The target was the DNA/RNA-binding protein Alba-like domain-containing protein from Heterotrichida.

Target sequence: MERNKEVRVGLSKPYTSYVGASKEILKETGNVELHGLGEATANAVRAGEMLCSLGYATLEKFETLSVSEPDRSGVSRTRAKVIIKLTKAAGFDKAYDDFKNSRTNKKE

Starting minibinder sequence: SEGETEEGKRERQARAYKEFLRMETALLRGARPDEISEEILDMLQEMFDALFRYFGDAEELQEARRALAEYRERKRRARQ

Backbone model:
Amino acid sequence: MERNKEVRVGLSKPYTSYVGASKEILKETGNVELHGLGEATANAVRAGEMLCSLGYATLEKFETLSVSEPDRSGVSRTRAKVIIKLTKAAGFDKAYDDFKNSRTNKKE
Amino acid sequence: SEGETEEGKRERQARAYKEFLRMETALLRGARPDEISEEILDMLQEMFDALFRYFGDAEELQEARRALAEYRERKRRARQ
Repeated sequence: MERNKEVRVGLSKPYTSYVGASKEILKETGNVELHGLGEATANAVRAGEMLCSLGYATLEKFETLSVSEPDRSGVSRTRAKVIIKLTKAAGFDKAYDDFKNSRTNKKE
Repeated sequence: SEGETEEGKRERQARAYKEFLRMETALLRGARPDEISEEILDMLQEMFDALFRYFGDAEELQEARRALAEYRERKRRARQ
């Protein structure tokens, strides 16, 4: 079954949930796209940076857009959007296995 | 894209990074004190720290950090 590489990042979950979901997509497909709109851009950027700093991914492309959306009164307002394209890092398997072993040791 | 050098890729990413920071700065400076919660402000601070770690420092990042500090002060005054 093909997995959608697009991850729509919101505010209802911690950014670490998106890190976890992205790791599985990277494992399966080799790439993942994080999409954040407005305030959710912070979660998208944090998740993307963590994936890179922990050795799971490398940054392929960082894109930003302006999106116009009407507010409750019908007035258009500009919001920032980011699209963060990540590719599986060369050290992905080791980082993935190290995390799994660490969790197993702690959780019993 | 086609035939892009590592230097060209870096330049394109830097341009997008700076554009994003300019948008965040404008949004922070245009927001009313009640529009952005302390939780979101903390998230923005962490995001700026993440951007610094990944892309390094830039004038646009310094400006975005200033805008965040200015917003926190406006929010603090509005709680009076």

All structures and effects on binding were computed, and none was measured experimentally.

## Variant 1

The binder carrying M to E at position 23 and I to A at position 40 was predicted to underperform the reference, initially the starting design. Binder M23, on helix 1, had rested against target T64, L65, S66 and A80, and I40, on helix 2, against target L11 and E39. The variant docked differently, with E23 forming a salt bridge to target R46 and A40 meeting target E49. Neither mutation could be blamed alone.

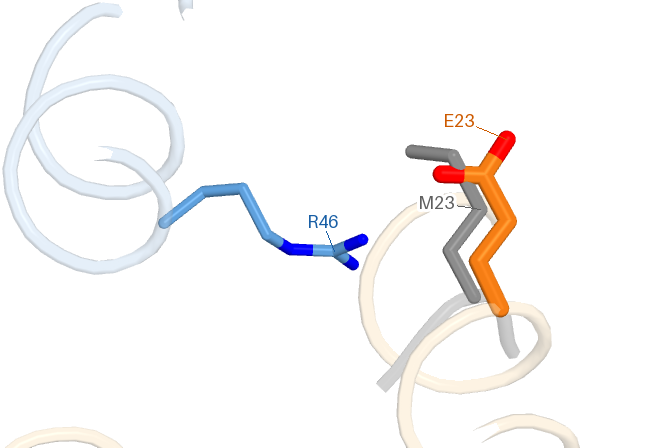
M to E at position 23 near target R46, with the old binder overlaid on the new pose (old side chain gray, new orange, target residues blue). The close-ups each come from a single predicted structure, whose polar contacts are dashed; some don't hold up in repeat predictions, and the text doesn't count them.

## Variant 2

With F to S at position 20, modeled binding ended up far worse. This helix 1 ring had nestled among target T41, V45, F62, T64, A80 and V82. The variant could not be placed reliably, probably because a small, polar serine left that largely nonpolar patch unfilled.

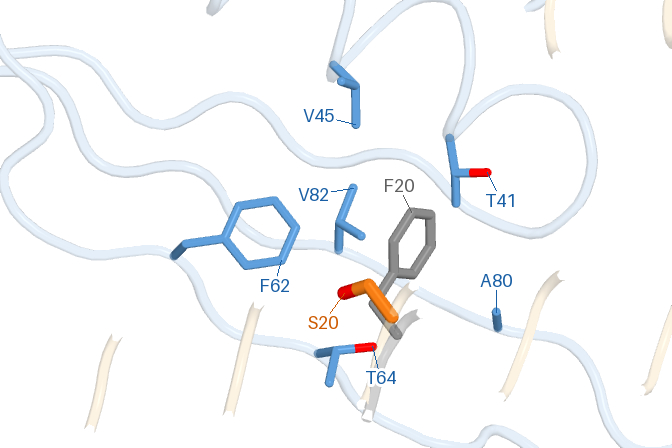
F to S at position 20, overlaid on the earlier pose among target T41, V45, F62, T64, A80 and V82.

## Variant 3

For K to R at position 9 and M to F at position 23, the computed result was much weaker binding. Binder K9, on helix 1, had only grazed target E60, whereas M23 lay against the target's strands. No dependable pose emerged. A rigid ring may have fitted poorly where flexible methionine had sat, although the mutations were not separated.

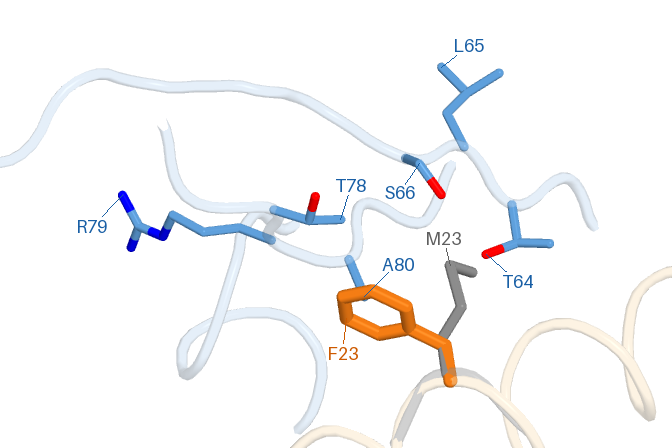
M to F at position 23, overlaid on the earlier pose near target T64, L65, S66 and A80.

## Variant 4

The variant with M to E at position 47 had far lower predicted affinity than the reference. Binder M47, on helix 2, had covered A42 and V45 on a target helix. Burying a charge against these nonpolar residues would be costly, which may explain why the variant found no clear pose.

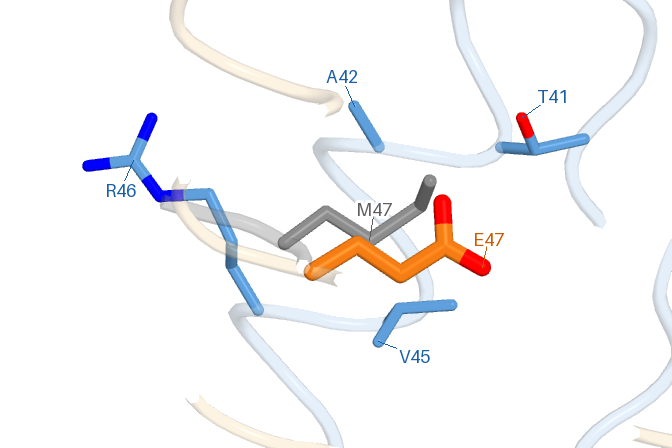
M to E at position 47, overlaid on the earlier pose near target T41, A42, V45 and R46.

## Variant 5

E to R at position 11 and L to Y at position 27 gave what was predicted to be a far better binder, which became the reference. Both lay on helix 1, but position 11 made no lasting target contact before or after. Binder L27 had merely brushed target T78 and A80, while the longer tyrosine hydrogen-bonded to target E39. Binder R53 also gained packing against target E49. Tyrosine seemed the likelier contributor, but no variant isolated it.

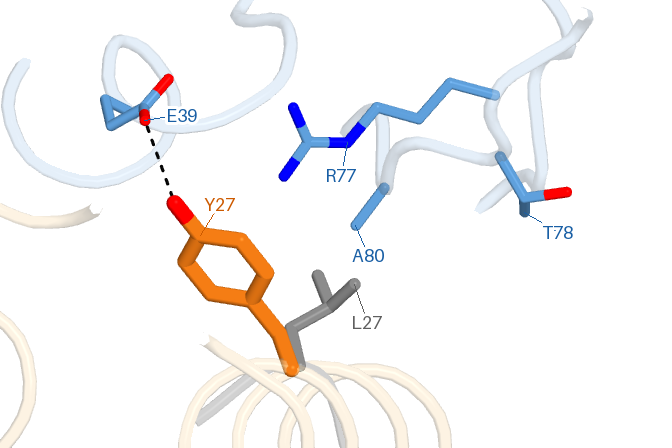
L to Y at position 27, with target E39, R77, T78 and A80.

## Variant 6

E to Y at position 35 and M to V at position 47 were predicted to strongly disfavor complex formation. Binder loop residue E35 had formed a salt bridge with target R77, and M47 had covered target A42 and V45. The new pose was uncertain. Valine may have been too short to replace methionine, though the lost charge pair could also have mattered.

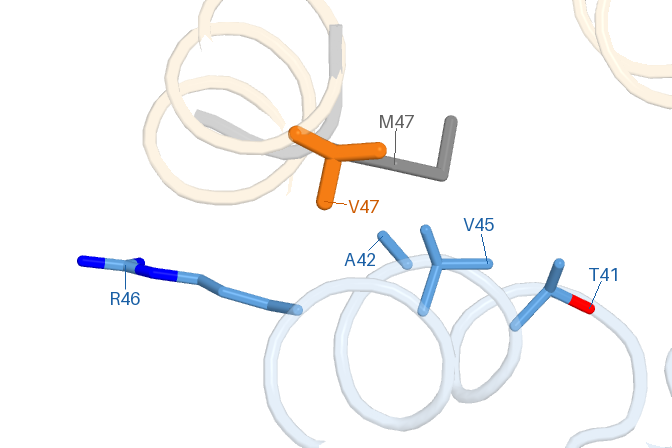
M to V at position 47, with target T41, A42, V45 and R46.

## Variant 7

The binder carrying M to E at position 23 and T to V at position 25 fell far short of the reference in predicted binding. Binder T25, on helix 1, had no consistent target contact, while M23 had lain against target T64, L65 and A80. No reliable pose was found. As in variant 1, replacing nonpolar packing with a charge at position 23 was a plausible cause.

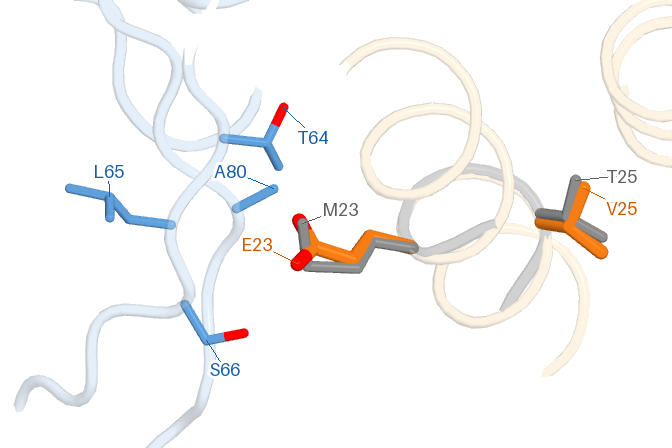
M to E at position 23 and T to V at position 25, overlaid on the earlier pose near target T64, L65, S66 and A80.

## Variant 8

With M to T at position 23 and E to Q at position 46, modeled binding ended up far worse. Binder T23 hydrogen-bonded to target S66 and touched T78, R79 and A80, but lacked methionine's contacts with target T64 and L65. On helix 2, binder Q46 stayed against target R46 and added a hydrogen bond to it. Binder Y17 lost contact with target F62. The new polar bonds apparently did not make up for the lost packing.

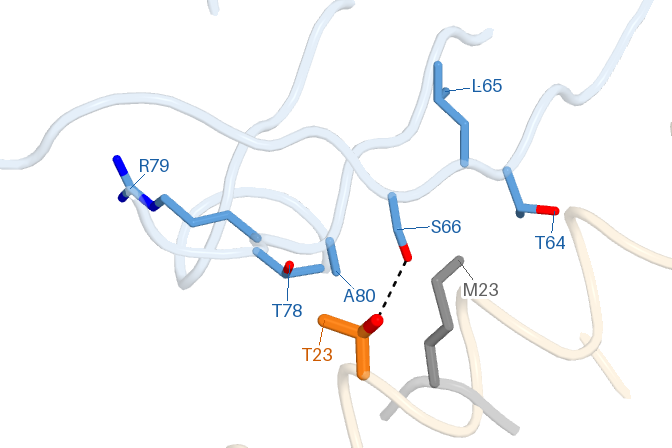
M to T at position 23, with target T64, L65, S66, T78, R79 and A80.

## Variant 9

For Q to N at position 13, the computed result was tighter binding, and this variant became the reference. On helix 1, glutamine had touched target L59 and hydrogen-bonded to the backbone of target E60. Asparagine touched target L59 and K61 and bonded to the backbone of F62 instead, suggesting that the shorter amide suited this strand better. Binder K9 gained a salt bridge to target E60 and binder R12 a hydrogen bond to its backbone, although some packing elsewhere was lost.

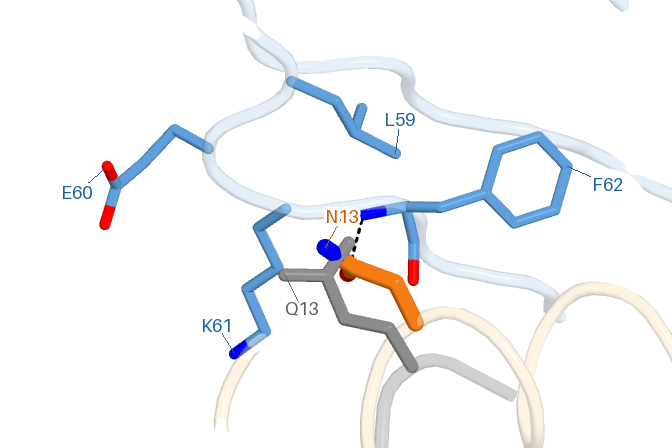
Q to N at position 13, with target L59, E60, K61 and F62.

## Variant 10

The variant with E to A at position 19 had predicted affinity similar to the reference and was not kept. Both side chains at this helix 1 position only skimmed target T64, so there was probably little to lose. Binder Y27 lost its packing against target R77 without evident cost.

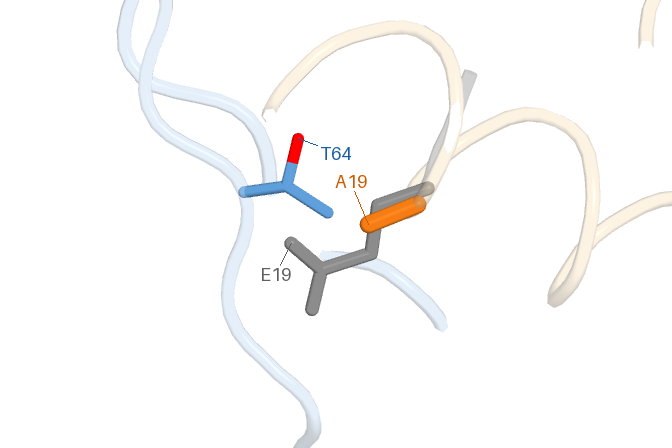
E to A at position 19, with target T64.

## Variant 11

K to H at position 9 and R to Y at position 32 gave a binder expected to be on par with the reference, which stayed. Binder H9 lacked lysine's salt bridge to target E60. In the binder's loop, R32 had paired with target D71 but sat near the like charge of target R77. Tyrosine instead leaned on target D71 and R72 and hydrogen-bonded to S73. Gains and losses may have balanced.

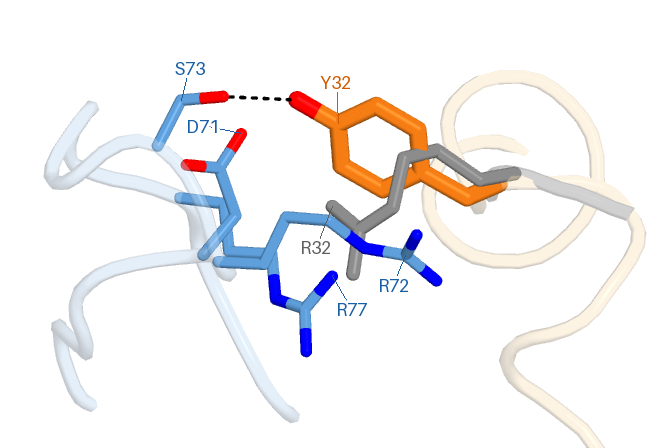
R to Y at position 32, with target D71, R72, S73 and R77.

## Variant 12

A to R at position 14 and Y to L at position 54 were predicted to favor complex formation, and both entered the reference. Position 14, on helix 1, had no persistent target contact in either form. On helix 2, Y54 had touched target E49, while leucine met both E49 and C52. Binder M23 also regained target T64 and L65. The compact leucine may have fitted the target helix better, but its share was not isolated.

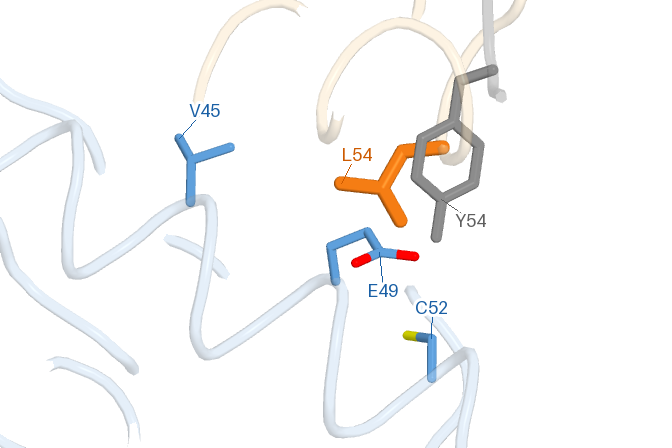
Y to L at position 54, with target V45, E49 and C52.

## Variant 13

The binder carrying I to G at position 40 and Q to E at position 45 matched the reference in predicted binding and was not adopted. Glycine gave up isoleucine's contacts with target L11 and E39, while binder position 45, also on helix 2, made no regular contact either way. Binder M47 picked up target T41. Packing at position 40 appeared dispensable here.

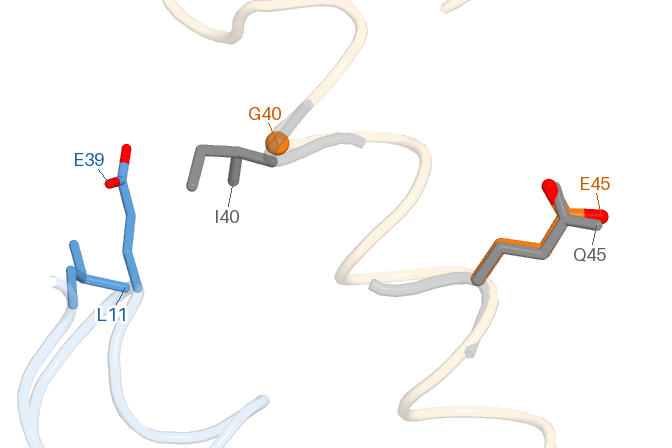
I to G at position 40 and Q to E at position 45, with target L11 and E39.

## Variant 14

With E to Y at position 35 and I to Y at position 40, modeled binding ended up about as before, and the reference stood. Binder Y35 only grazed target D71, with the salt bridge to target R77 gone, and binder Y40 touched target E39 but not L11. This tolerance of Y35 pointed to the valine at position 47 as the likelier problem in variant 6.

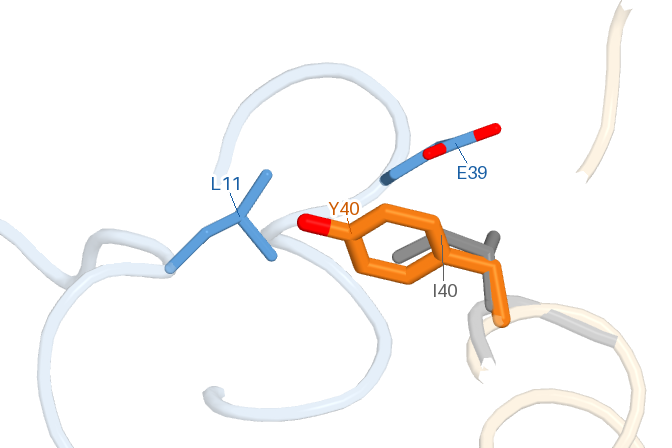
I to Y at position 40, with target L11 and E39.

## Variant 15

For K to M at position 9, computed binding was essentially unaltered, and lysine was retained. Methionine still lay against target E60 but could not form the salt bridge. Binder R12 lost its hydrogen bond to that residue's backbone, while binder Y27 regained one to target E39. As in variant 11, the charge pair seemed optional.

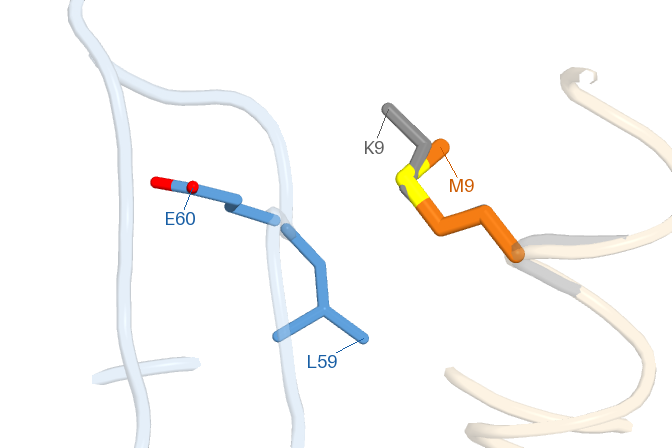
K to M at position 9, with target L59 and E60.

## Variant 16

The variant with E to K at position 19 and M to Q at position 43 had similar predicted affinity and did not replace the reference. Binder K19 stayed against target T64 and added a hydrogen bond to its backbone. On helix 2, M43 had rested on target L11 and A42, which glutamine only brushed. The added bond may have offset the looser packing.

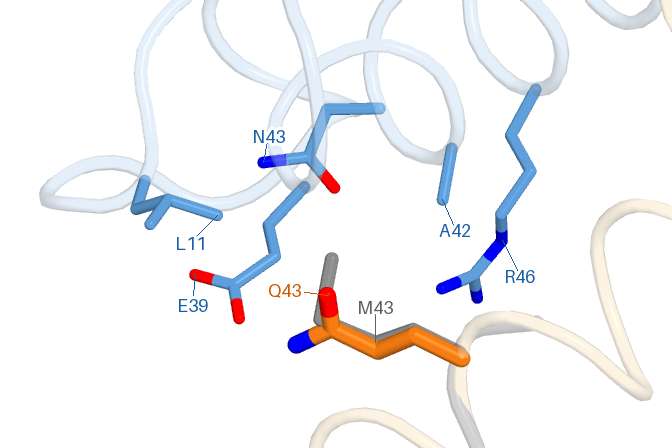
M to Q at position 43, with target L11, E39, A42, N43 and R46.

## The design and its target

Variant 12 was the best overall, with predicted binding far better than the start. It carried E to R at position 11, Q to N at position 13, A to R at position 14, L to Y at position 27 and Y to L at position 54.

Final sequence: SEGETEEGKRRRNRRAYKEFLRMETAYLRGARPDEISEEILDMLQEMFDALFRLFGDAEELQEARRALAEYRERKRRARQ

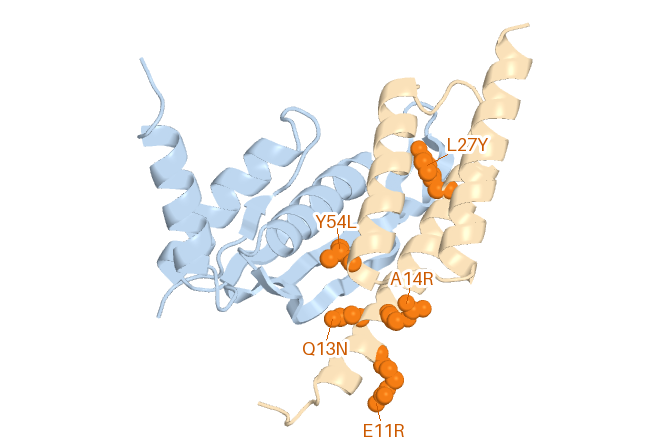
The whole final complex, with the target pale blue, the binder pale orange and side chains that differ from the start as orange spheres.

The predictions favored a nonpolar core of binder residues: aromatic F20 against the patch around target F62 and V82, flexible M23 across target T64, L65 and A80, and long M47 over target A42 and V45. Around it, they favored a short amide at position 13 bonding to the target backbone, along with tyrosine at 27 and leucine at 54, the latter two each supported only as part of a pair. Binder positions 9, 19, 32, 35, 40 and 43 accepted substitutions in at least one setting, and peripheral salt bridges appeared to matter little. The changes to avoid, according to the predictions, were a small polar residue at 20 and a negative charge at 47, and probably also valine at 47 and glutamate, threonine or phenylalanine at 23.